Mutating a minibinder against a Peronosporaceae PDZ domain-containing protein

The target was a PDZ domain-containing protein from Peronosporaceae, or possibly one domain of it.

Target sequence: MSFLSPNDFIVESSTPLVTVKVTRSRLYLTLGVQGTLIAVTSFVQDEFGRPGEVEQSGKVFLGDVLVRINHVFILPGMTPNHVAEIVNSSPRPMALWFERASWEILDGKA

Starting binder sequence: EIVIEAWMNPAQKKEFAALLEENLGEDIGTIFVRFEKADKGQIKAYISSPDSAYLFTIKAMLKILAEEGDDDDDNRIRIRVRVRKPKKSQ

Backbone model:
């Protein structure tokens, strides 16, 4: 166990955000809260039984945090309904940025 | 305790400060940012907050700035997250 240092560890976080561009009006996913952040809670199929563009990209996983829609950052404390309004009012093609949940940051008080 | 350390050039520092002002508004009072000079004209930022959700958001802002700049390594914002995780007895 080479990480039993005195209470500190460092996580390099230079990896780019995950970006997905969508063209359809619906995302075919559900959003929920993780603390005060907005995360993907499930994927849903369209009316033809097909995955949405975000799921189809293969880049986004359950628990990933939605951090930006086009040029709008998703801030701590926004509700899923507020984010849905941003999605509905944003022009297509719409760029979505996701970041993998970092339990070290989210659980920093534990 | 969580602290974000980021290395940037002066133009990137201006863009970062603008992003904070534009997006956080009055919430910016929950963020502690200190800048110091680093080697080769770089600027090192230290960012902390009592609310780690804001650090998550600020990390995303830094990554956006890094992606929107040139792909040259000389212009790449470097980000390091320092995490102090206390031992738990329960």
């Amino acid at each position: 166990m080479s990480f039993l240092s005195p209470n500190d560890f460092i996580v390099e976080s230079s990896t780019p955000l995950v970006t997905v561009k969508v063209t359809r009006s619906r995302l075919y996913l559900t959003l929920g809260v993780q603390g005060t952040l907005i995360a993907v809670t499930s994927f849903v199929q369209d009316e033809f039984g097909r995955p949405g563009e975000v799921e189809q990209s293969g880049k986004v996983f359950l628990g990933d945090v939605l951090v930006r829609i086009n040029h709008v950052f998703i801030l701590p404390g926004m509700t899923p309904n507020h984010v849905a309004e941003i999605v509905n009012s944003s022009p297509r093609p719409m760029a979505l940025w996701f970041e993998r949940a970092s339990w070290e940051i989210l659980d920093g008080k534990a | 305790e969580i602290v974000i350390e980021a290395w940037m050039n002066p133009a990137q520092k201006k863009e970062f400060a603008a992003l904070l002002e534009e997006n956080l508004g009055e919430d910016i009072g929950t963020i502690f940012v200190r800048f110091e000079k680093a080697d080769k004209g770089q600027i090192k930022a230290y960012i902390s907050s009592p609310d780690s959700a804001y650090l998550f958001t600020i990390k995303a802002m830094l990554k956006i700035l890094a992606e929107e700049g040139d792909d040259d390594d000389d212009n790449r914002i470097r980000i390091r997250v320092r995490v102090r995780k206390p031992k738990k007895s329960q």

All structures and all effects on binding described here were predicted by computer, and none was measured.

Candidate 1 had methionine in place of the binder's Lys88, a loop residue near the end of the chain with no lasting target contact. Compared with the starting design, our first incumbent, the predicted effect was neutral, and the mutation was dropped. Methionine found no steady partner either, which probably explains the result. Elsewhere, binder Thr57 lost contact with target Pro76.

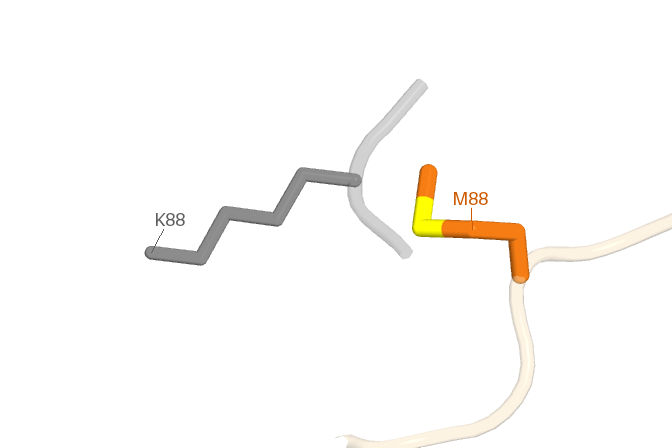
Methionine (orange) in place of binder Lys88 (gray), with the old binder laid onto the new pose and no target residue (otherwise blue) near enough to draw. These views use one predicted model apiece and draw its polar contacts as dashes; the text counts only contacts that most of the models share.

Candidate 2 put serine in place of Lys87, which lay in the same binder loop and only grazed target Asn7. The prediction was essentially unchanged, so lysine stayed. Serine brushed Asn7 just as lightly, suggesting that neither length nor charge mattered much at this fringe of the interface.

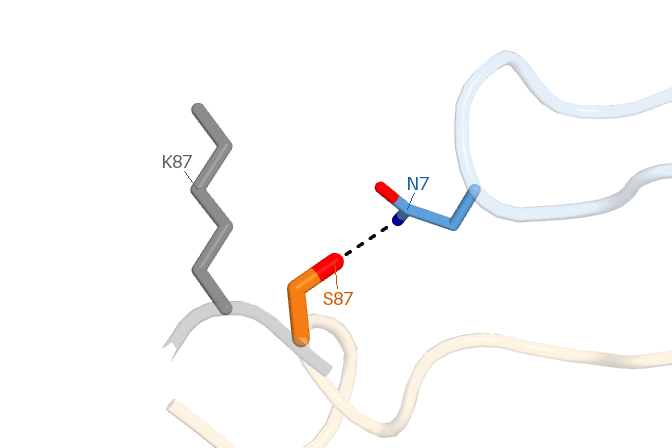
Serine in place of binder Lys87 near target Asn7, with the old binder overlaid on the new pose.

Candidate 3 carried leucine in place of Lys59, on the binder's second helix. The lysine formed a salt bridge with target Glu99 and rested against target Ile105. The predicted effect was neutral, and the incumbent stood. Leucine lay against Glu99 with no charge to offer it, so this particular salt bridge appeared dispensable.

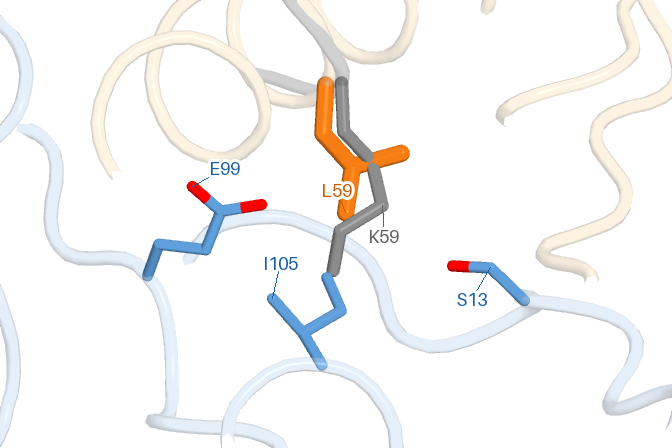
Leucine in place of binder Lys59, with target Ser13, Glu99 and Ile105.

Candidate 4 placed leucine in place of Phe56, whose ring reached from the binder's second helix into a largely hydrophobic target patch of Leu37, Val65, Val67, Glu99 and Ala101. This made no appreciable predicted difference, and phenylalanine was retained. Leucine kept most of those partners, exchanging Val67 for target Leu106. A smaller nonpolar side chain could apparently cover the patch about as well as the ring.

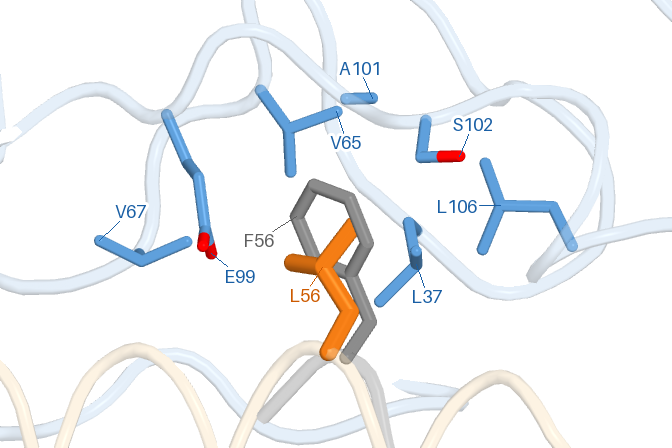
Leucine in place of binder Phe56, among target Leu37, Val65, Val67, Glu99, Ala101 and Leu106.

Candidate 5 had glutamate in place of Arg80, which sat on the binder's fourth strand and leaned on target Ile10. The charge reversal came out neutral in the prediction and was not kept. Glutamate still touched Ile10, a contact that probably relied on the carbon stem common to both side chains.

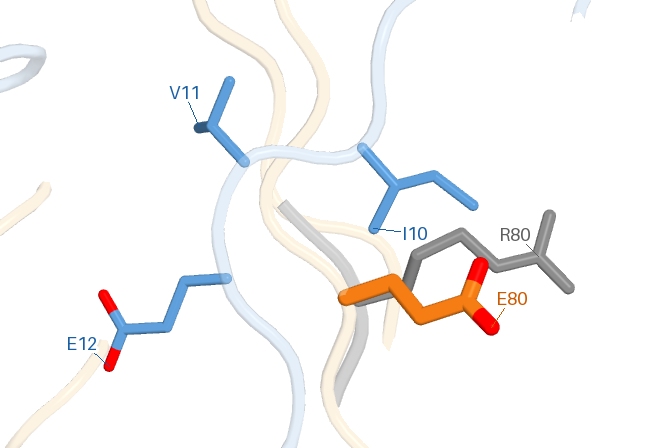
Glutamate in place of binder Arg80, beside target Ile10, Val11 and Glu12.

Candidate 6 put phenylalanine in place of Lys88, the binder loop residue without a steady partner. With a neutral predicted effect, it left the incumbent standing. Like methionine, the ring settled on nothing, suggesting that no useful hydrophobic site was within easy reach. The salt bridge from binder Glu68 to target Arg68 also disappeared, at no evident cost.

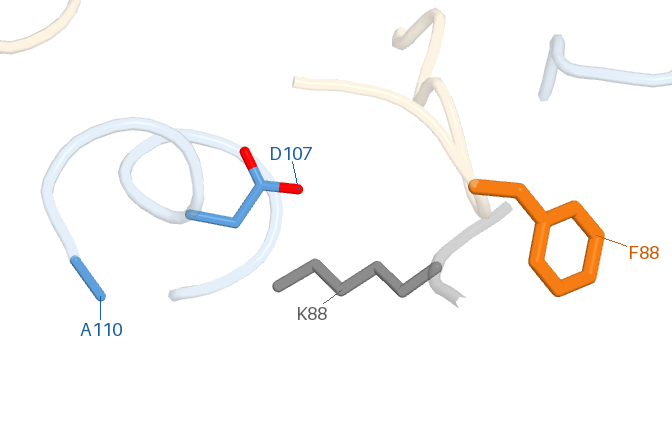
Phenylalanine in place of binder Lys88, with target Asp107 and Ala110.

Candidate 7 introduced lysine in place of Glu67, on the binder's second helix. The glutamate touched target Pro16 and hydrogen-bonded to the backbone of target Leu17. Predicted binding stayed about level, and the mutation was set aside. Lysine held neither contact, and binder Glu68 lost its salt bridge to target Arg68. These interactions seemed to contribute little net benefit in the starting design.

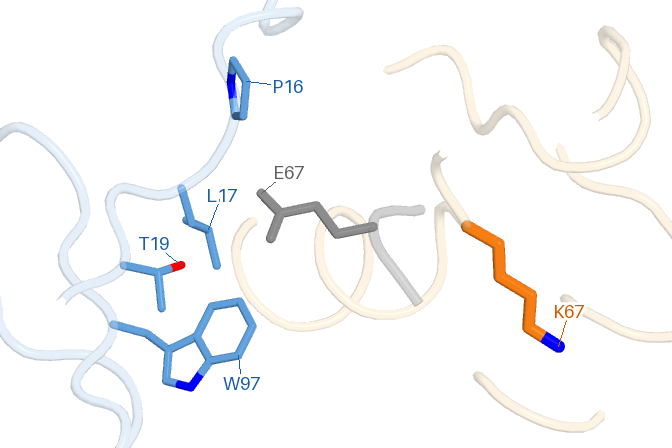
Lysine in place of binder Glu67, with target Pro16, Leu17, Thr19 and Trp97.

Candidate 8 had glutamine in place of the same binder residue, Glu67, with its contacts to target Pro16 and Leu17. The predicted effect was neutral, so glutamate remained. Glutamine preserved both the packing and the backbone hydrogen bond, as might be expected of an uncharged side chain of nearly the same shape.

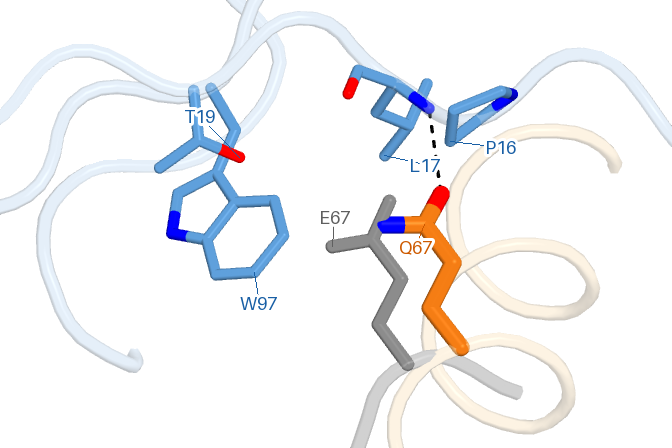
Glutamine in place of binder Glu67, with target Pro16, Leu17, Thr19 and Trp97.

Candidate 9 carried glutamate in place of Lys63, on the binder's second helix. On the target, this lysine hydrogen-bonded to Ser13 and the Thr15 backbone, lay along Leu17 and formed a salt bridge with Glu99. Here the predicted effect was negative, and the incumbent held. Glutamate kept the Ser13 and Leu17 contacts, but lost the bond to Thr15 and brought its negative charge close to Glu99. Turning an attraction into a repulsion was the likely cause.

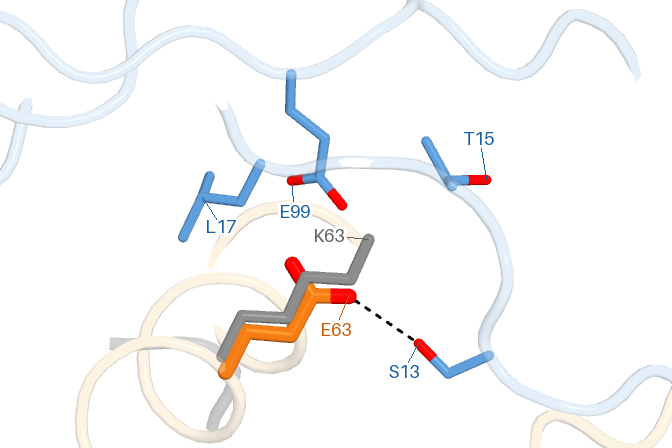
Glutamate in place of binder Lys63, among target Ser13, Thr15, Leu17 and Glu99.

Candidate 10 put leucine in place of Asn23, which met target Phe73 from the binder's first helix. The mutation had a negative predicted effect and was discarded. Leucine still rested on Phe73, ordinarily a comfortable pairing of nonpolar groups, so the contacts did not explain the decline.

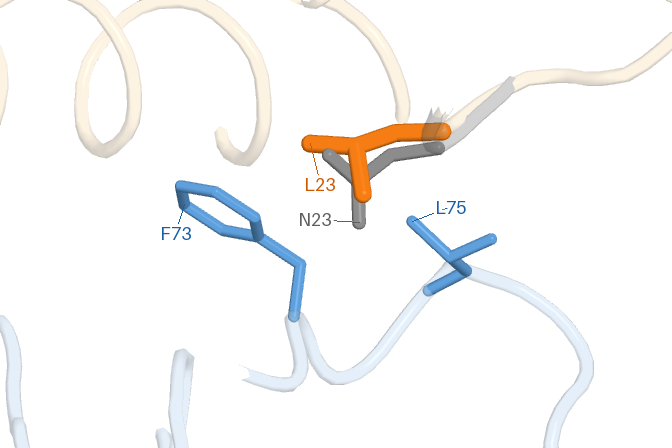
Leucine in place of binder Asn23, near target Phe73 and Leu75.

Candidate 11 had phenylalanine in place of Ile2, a residue of the binder's first strand that touched target Ile105. The predicted effect was strongly negative, and isoleucine stayed. The ring made no stable target contact, and the binder shifted. Its first helix gained contacts with target Phe73, but binder Ala53, Phe56 and Lys59 lost their respective interactions with target Leu37, Ala101 and Glu99. The bulkier ring may not have fitted the original arrangement.

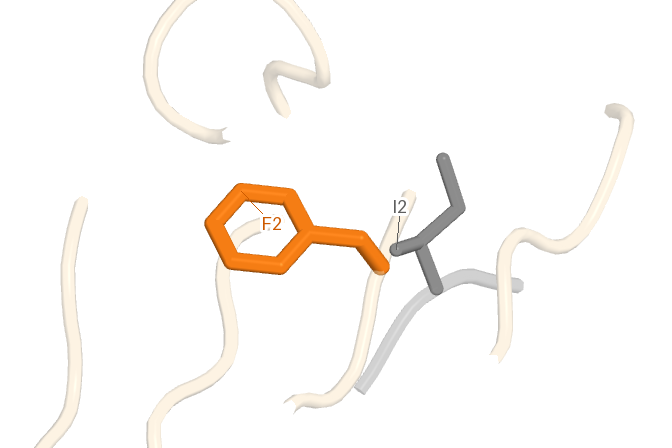
Phenylalanine in place of binder Ile2, with the old binder overlaid on the new pose and no target residue near enough to draw.

Candidate 12 introduced leucine in place of Tyr54, which lay against target Pro76 from the binder's second helix. The predicted effect was positive, and this design became the incumbent. Leucine only skimmed Pro76, while a new contact appeared between binder Ile28 and target Leu75. Removing the large ring may have let neighbouring surfaces settle together, since leucine's own contacts did not account for the gain.

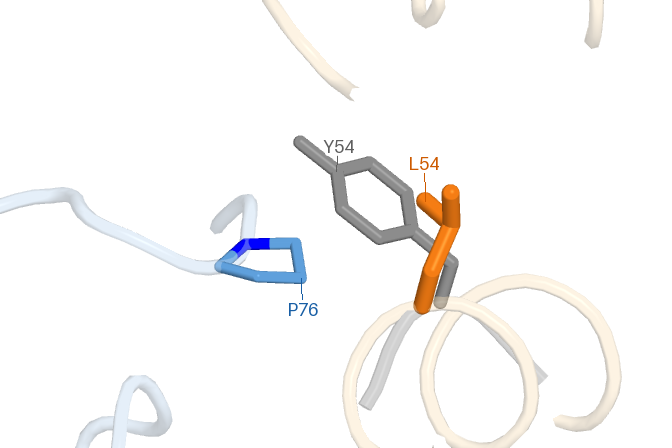
Leucine in place of binder Tyr54, beside target Pro76.

Candidate 13, built on the Leu54 incumbent, had isoleucine in place of Thr57, another second-helix residue touching target Pro76. The predicted effect proved neutral, and threonine was kept. Isoleucine reached target Leu37 and Val67 as well as Pro76, and other contacts formed nearby, but binder Ile28 parted from target Leu75. The gains and the loss may have cancelled.

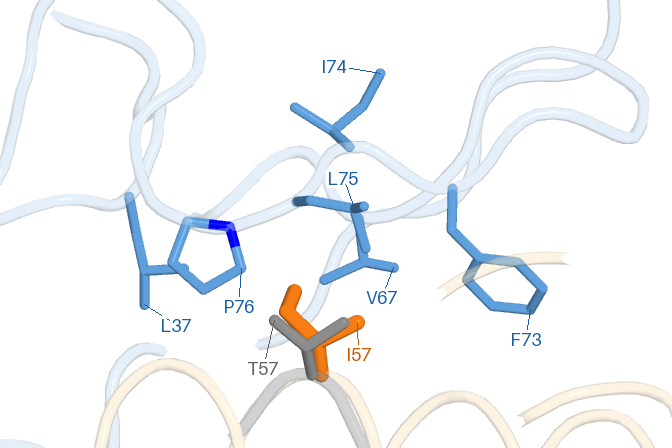
Isoleucine in place of binder Thr57, with target Leu37, Val67, Leu75 and Pro76.

Candidate 14 put arginine in place of binder Lys59, which in this incumbent formed a salt bridge with target Glu99. The prediction hardly moved, and the mutation was not adopted. Arginine maintained the bridge and added contact with target Ile105. Taken with the earlier leucine, this suggested a position tolerant of quite different side chains.

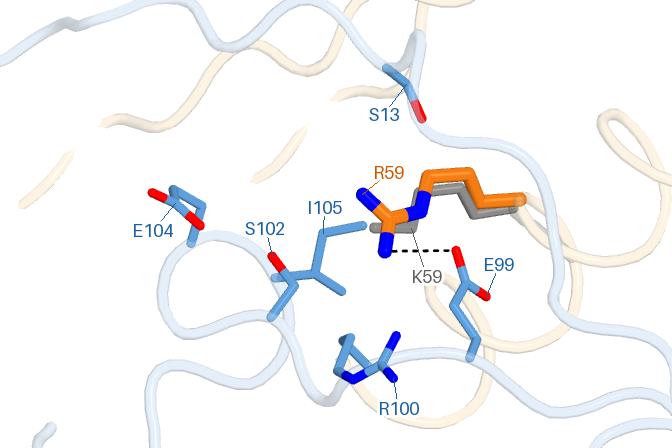
Arginine in place of binder Lys59, with target Ser13, Glu99, Glu104 and Ile105.

Candidate 15 carried glutamine in place of binder Glu67, this time alongside Leu54. In the incumbent, the glutamate's only steady contact was its hydrogen bond to the backbone of target Leu17. A positive predicted effect made this the new incumbent, carrying both mutations. Glutamine kept the bond and nestled against target Pro16 and Leu17, while binder Phe56 gained contact with target Leu106. Because the same mutation had been neutral with Tyr54, its value seemed to depend on context, perhaps on a subtly different seating of the helix.

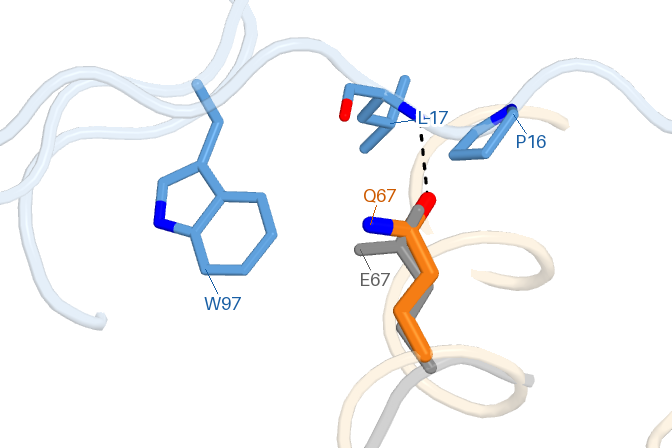
Glutamine in place of binder Glu67, with target Pro16, Leu17 and Trp97.

Candidate 16 had valine in place of Ile4, on the binder's first strand and without a regular target partner. The predicted effect was neutral, leaving the incumbent unchanged. Valine also stayed clear of the target, and the fold presumably tolerated a slightly smaller branched side chain.

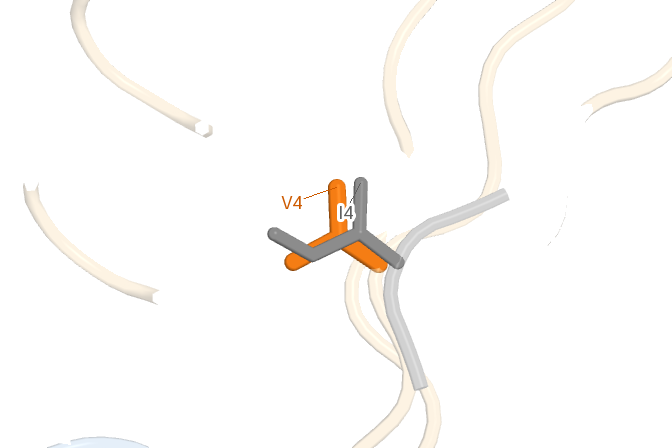
Valine in place of binder Ile4, with no target residue near enough to draw.

Candidate 17 introduced aspartate in place of binder Phe56, which now contacted target Leu37, Val65, Glu99, Ala101, Ile105 and Leu106. Its predicted effect was strongly negative, and it was rejected. No reliable bound arrangement emerged, so no new contacts could be assigned. Since leucine had been tolerated here, the likely problem was forcing a short, charged group into a hydrophobic patch beside the like charge of Glu99.

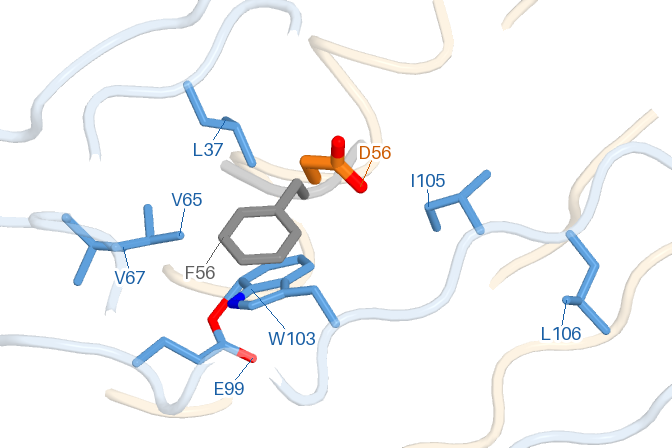
Aspartate in place of binder Phe56, with target Leu37, Val65, Glu99, Ile105 and Leu106.

Candidate 18 put glutamate in place of Ala53, whose methyl group touched target Leu37 and Pro76 from early in the binder's second helix. The effect on predicted binding was negative, so alanine remained. Glutamate reached target Gly35, Thr36, Leu37 and Lys109 and hydrogen-bonded to Thr36, but gave up Pro76. Binder Lys63 also lost its packing against target Ser13. The new contacts may not have repaid the cost of partly burying a larger, charged side chain.

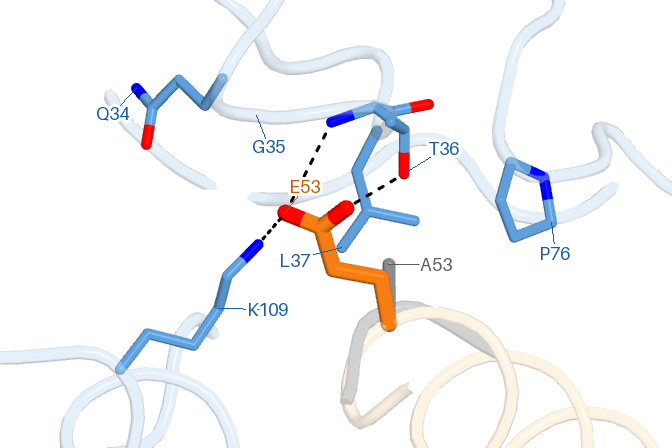
Glutamate in place of binder Ala53, among target Gly35, Thr36, Leu37, Pro76 and Lys109.

The best design overall was candidate 15, with leucine in place of Tyr54 and glutamine in place of Glu67. It was predicted to bind better than the starting design, and its interface was modelled with confidence.

Final binder sequence: EIVIEAWMNPAQKKEFAALLEENLGEDIGTIFVRFEKADKGQIKAYISSPDSALLFTIKAMLKILAQEGDDDDDNRIRIRVRVRKPKKSQ

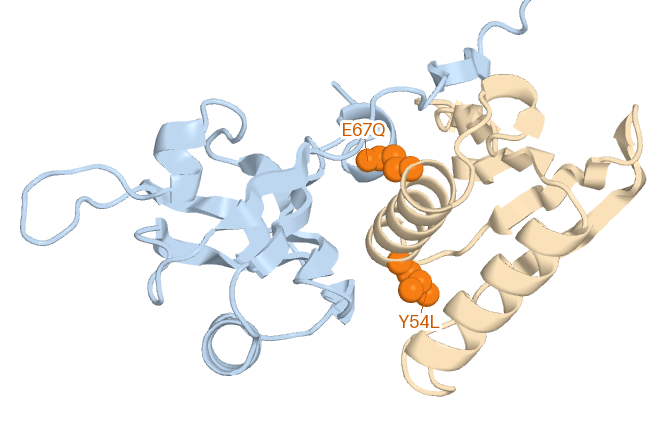
The final complex, with the target pale blue, the binder pale orange, and binder Leu54 and Gln67 as orange spheres.

So what did this target want from a binder? The predictions favored a helix laid across its hydrophobic surface, together with a strand paired to its N-terminal segment. On the binder's helix, Phe56 covered the patch around target Leu37 and Val65, Ala60 met target Val67, and Met61 and Ile64 met target Phe73. Binder Ile79, Val81, Val83 and Lys85 made backbone hydrogen bonds with target Ser13, Val11, Phe9 and Asn7. Of these binder positions, only 56 was varied, so the case for the others rested on the modelled structure.

Among the binder's side chains, the predictions favored a sizeable nonpolar residue at 56, lysine at 63 facing target Glu99, and a small alanine at 53. They preferred leucine to tyrosine at 54 and, with that leucine present, glutamine to glutamate at 67. Positions 4, 57, 59, 80, 87 and 88 accepted the mutations tried without benefit, even where contacts were added. The choices to avoid, by these predictions, were acidic residues at 53, 56 or 63, phenylalanine in place of Ile2, and leucine in place of Asn23.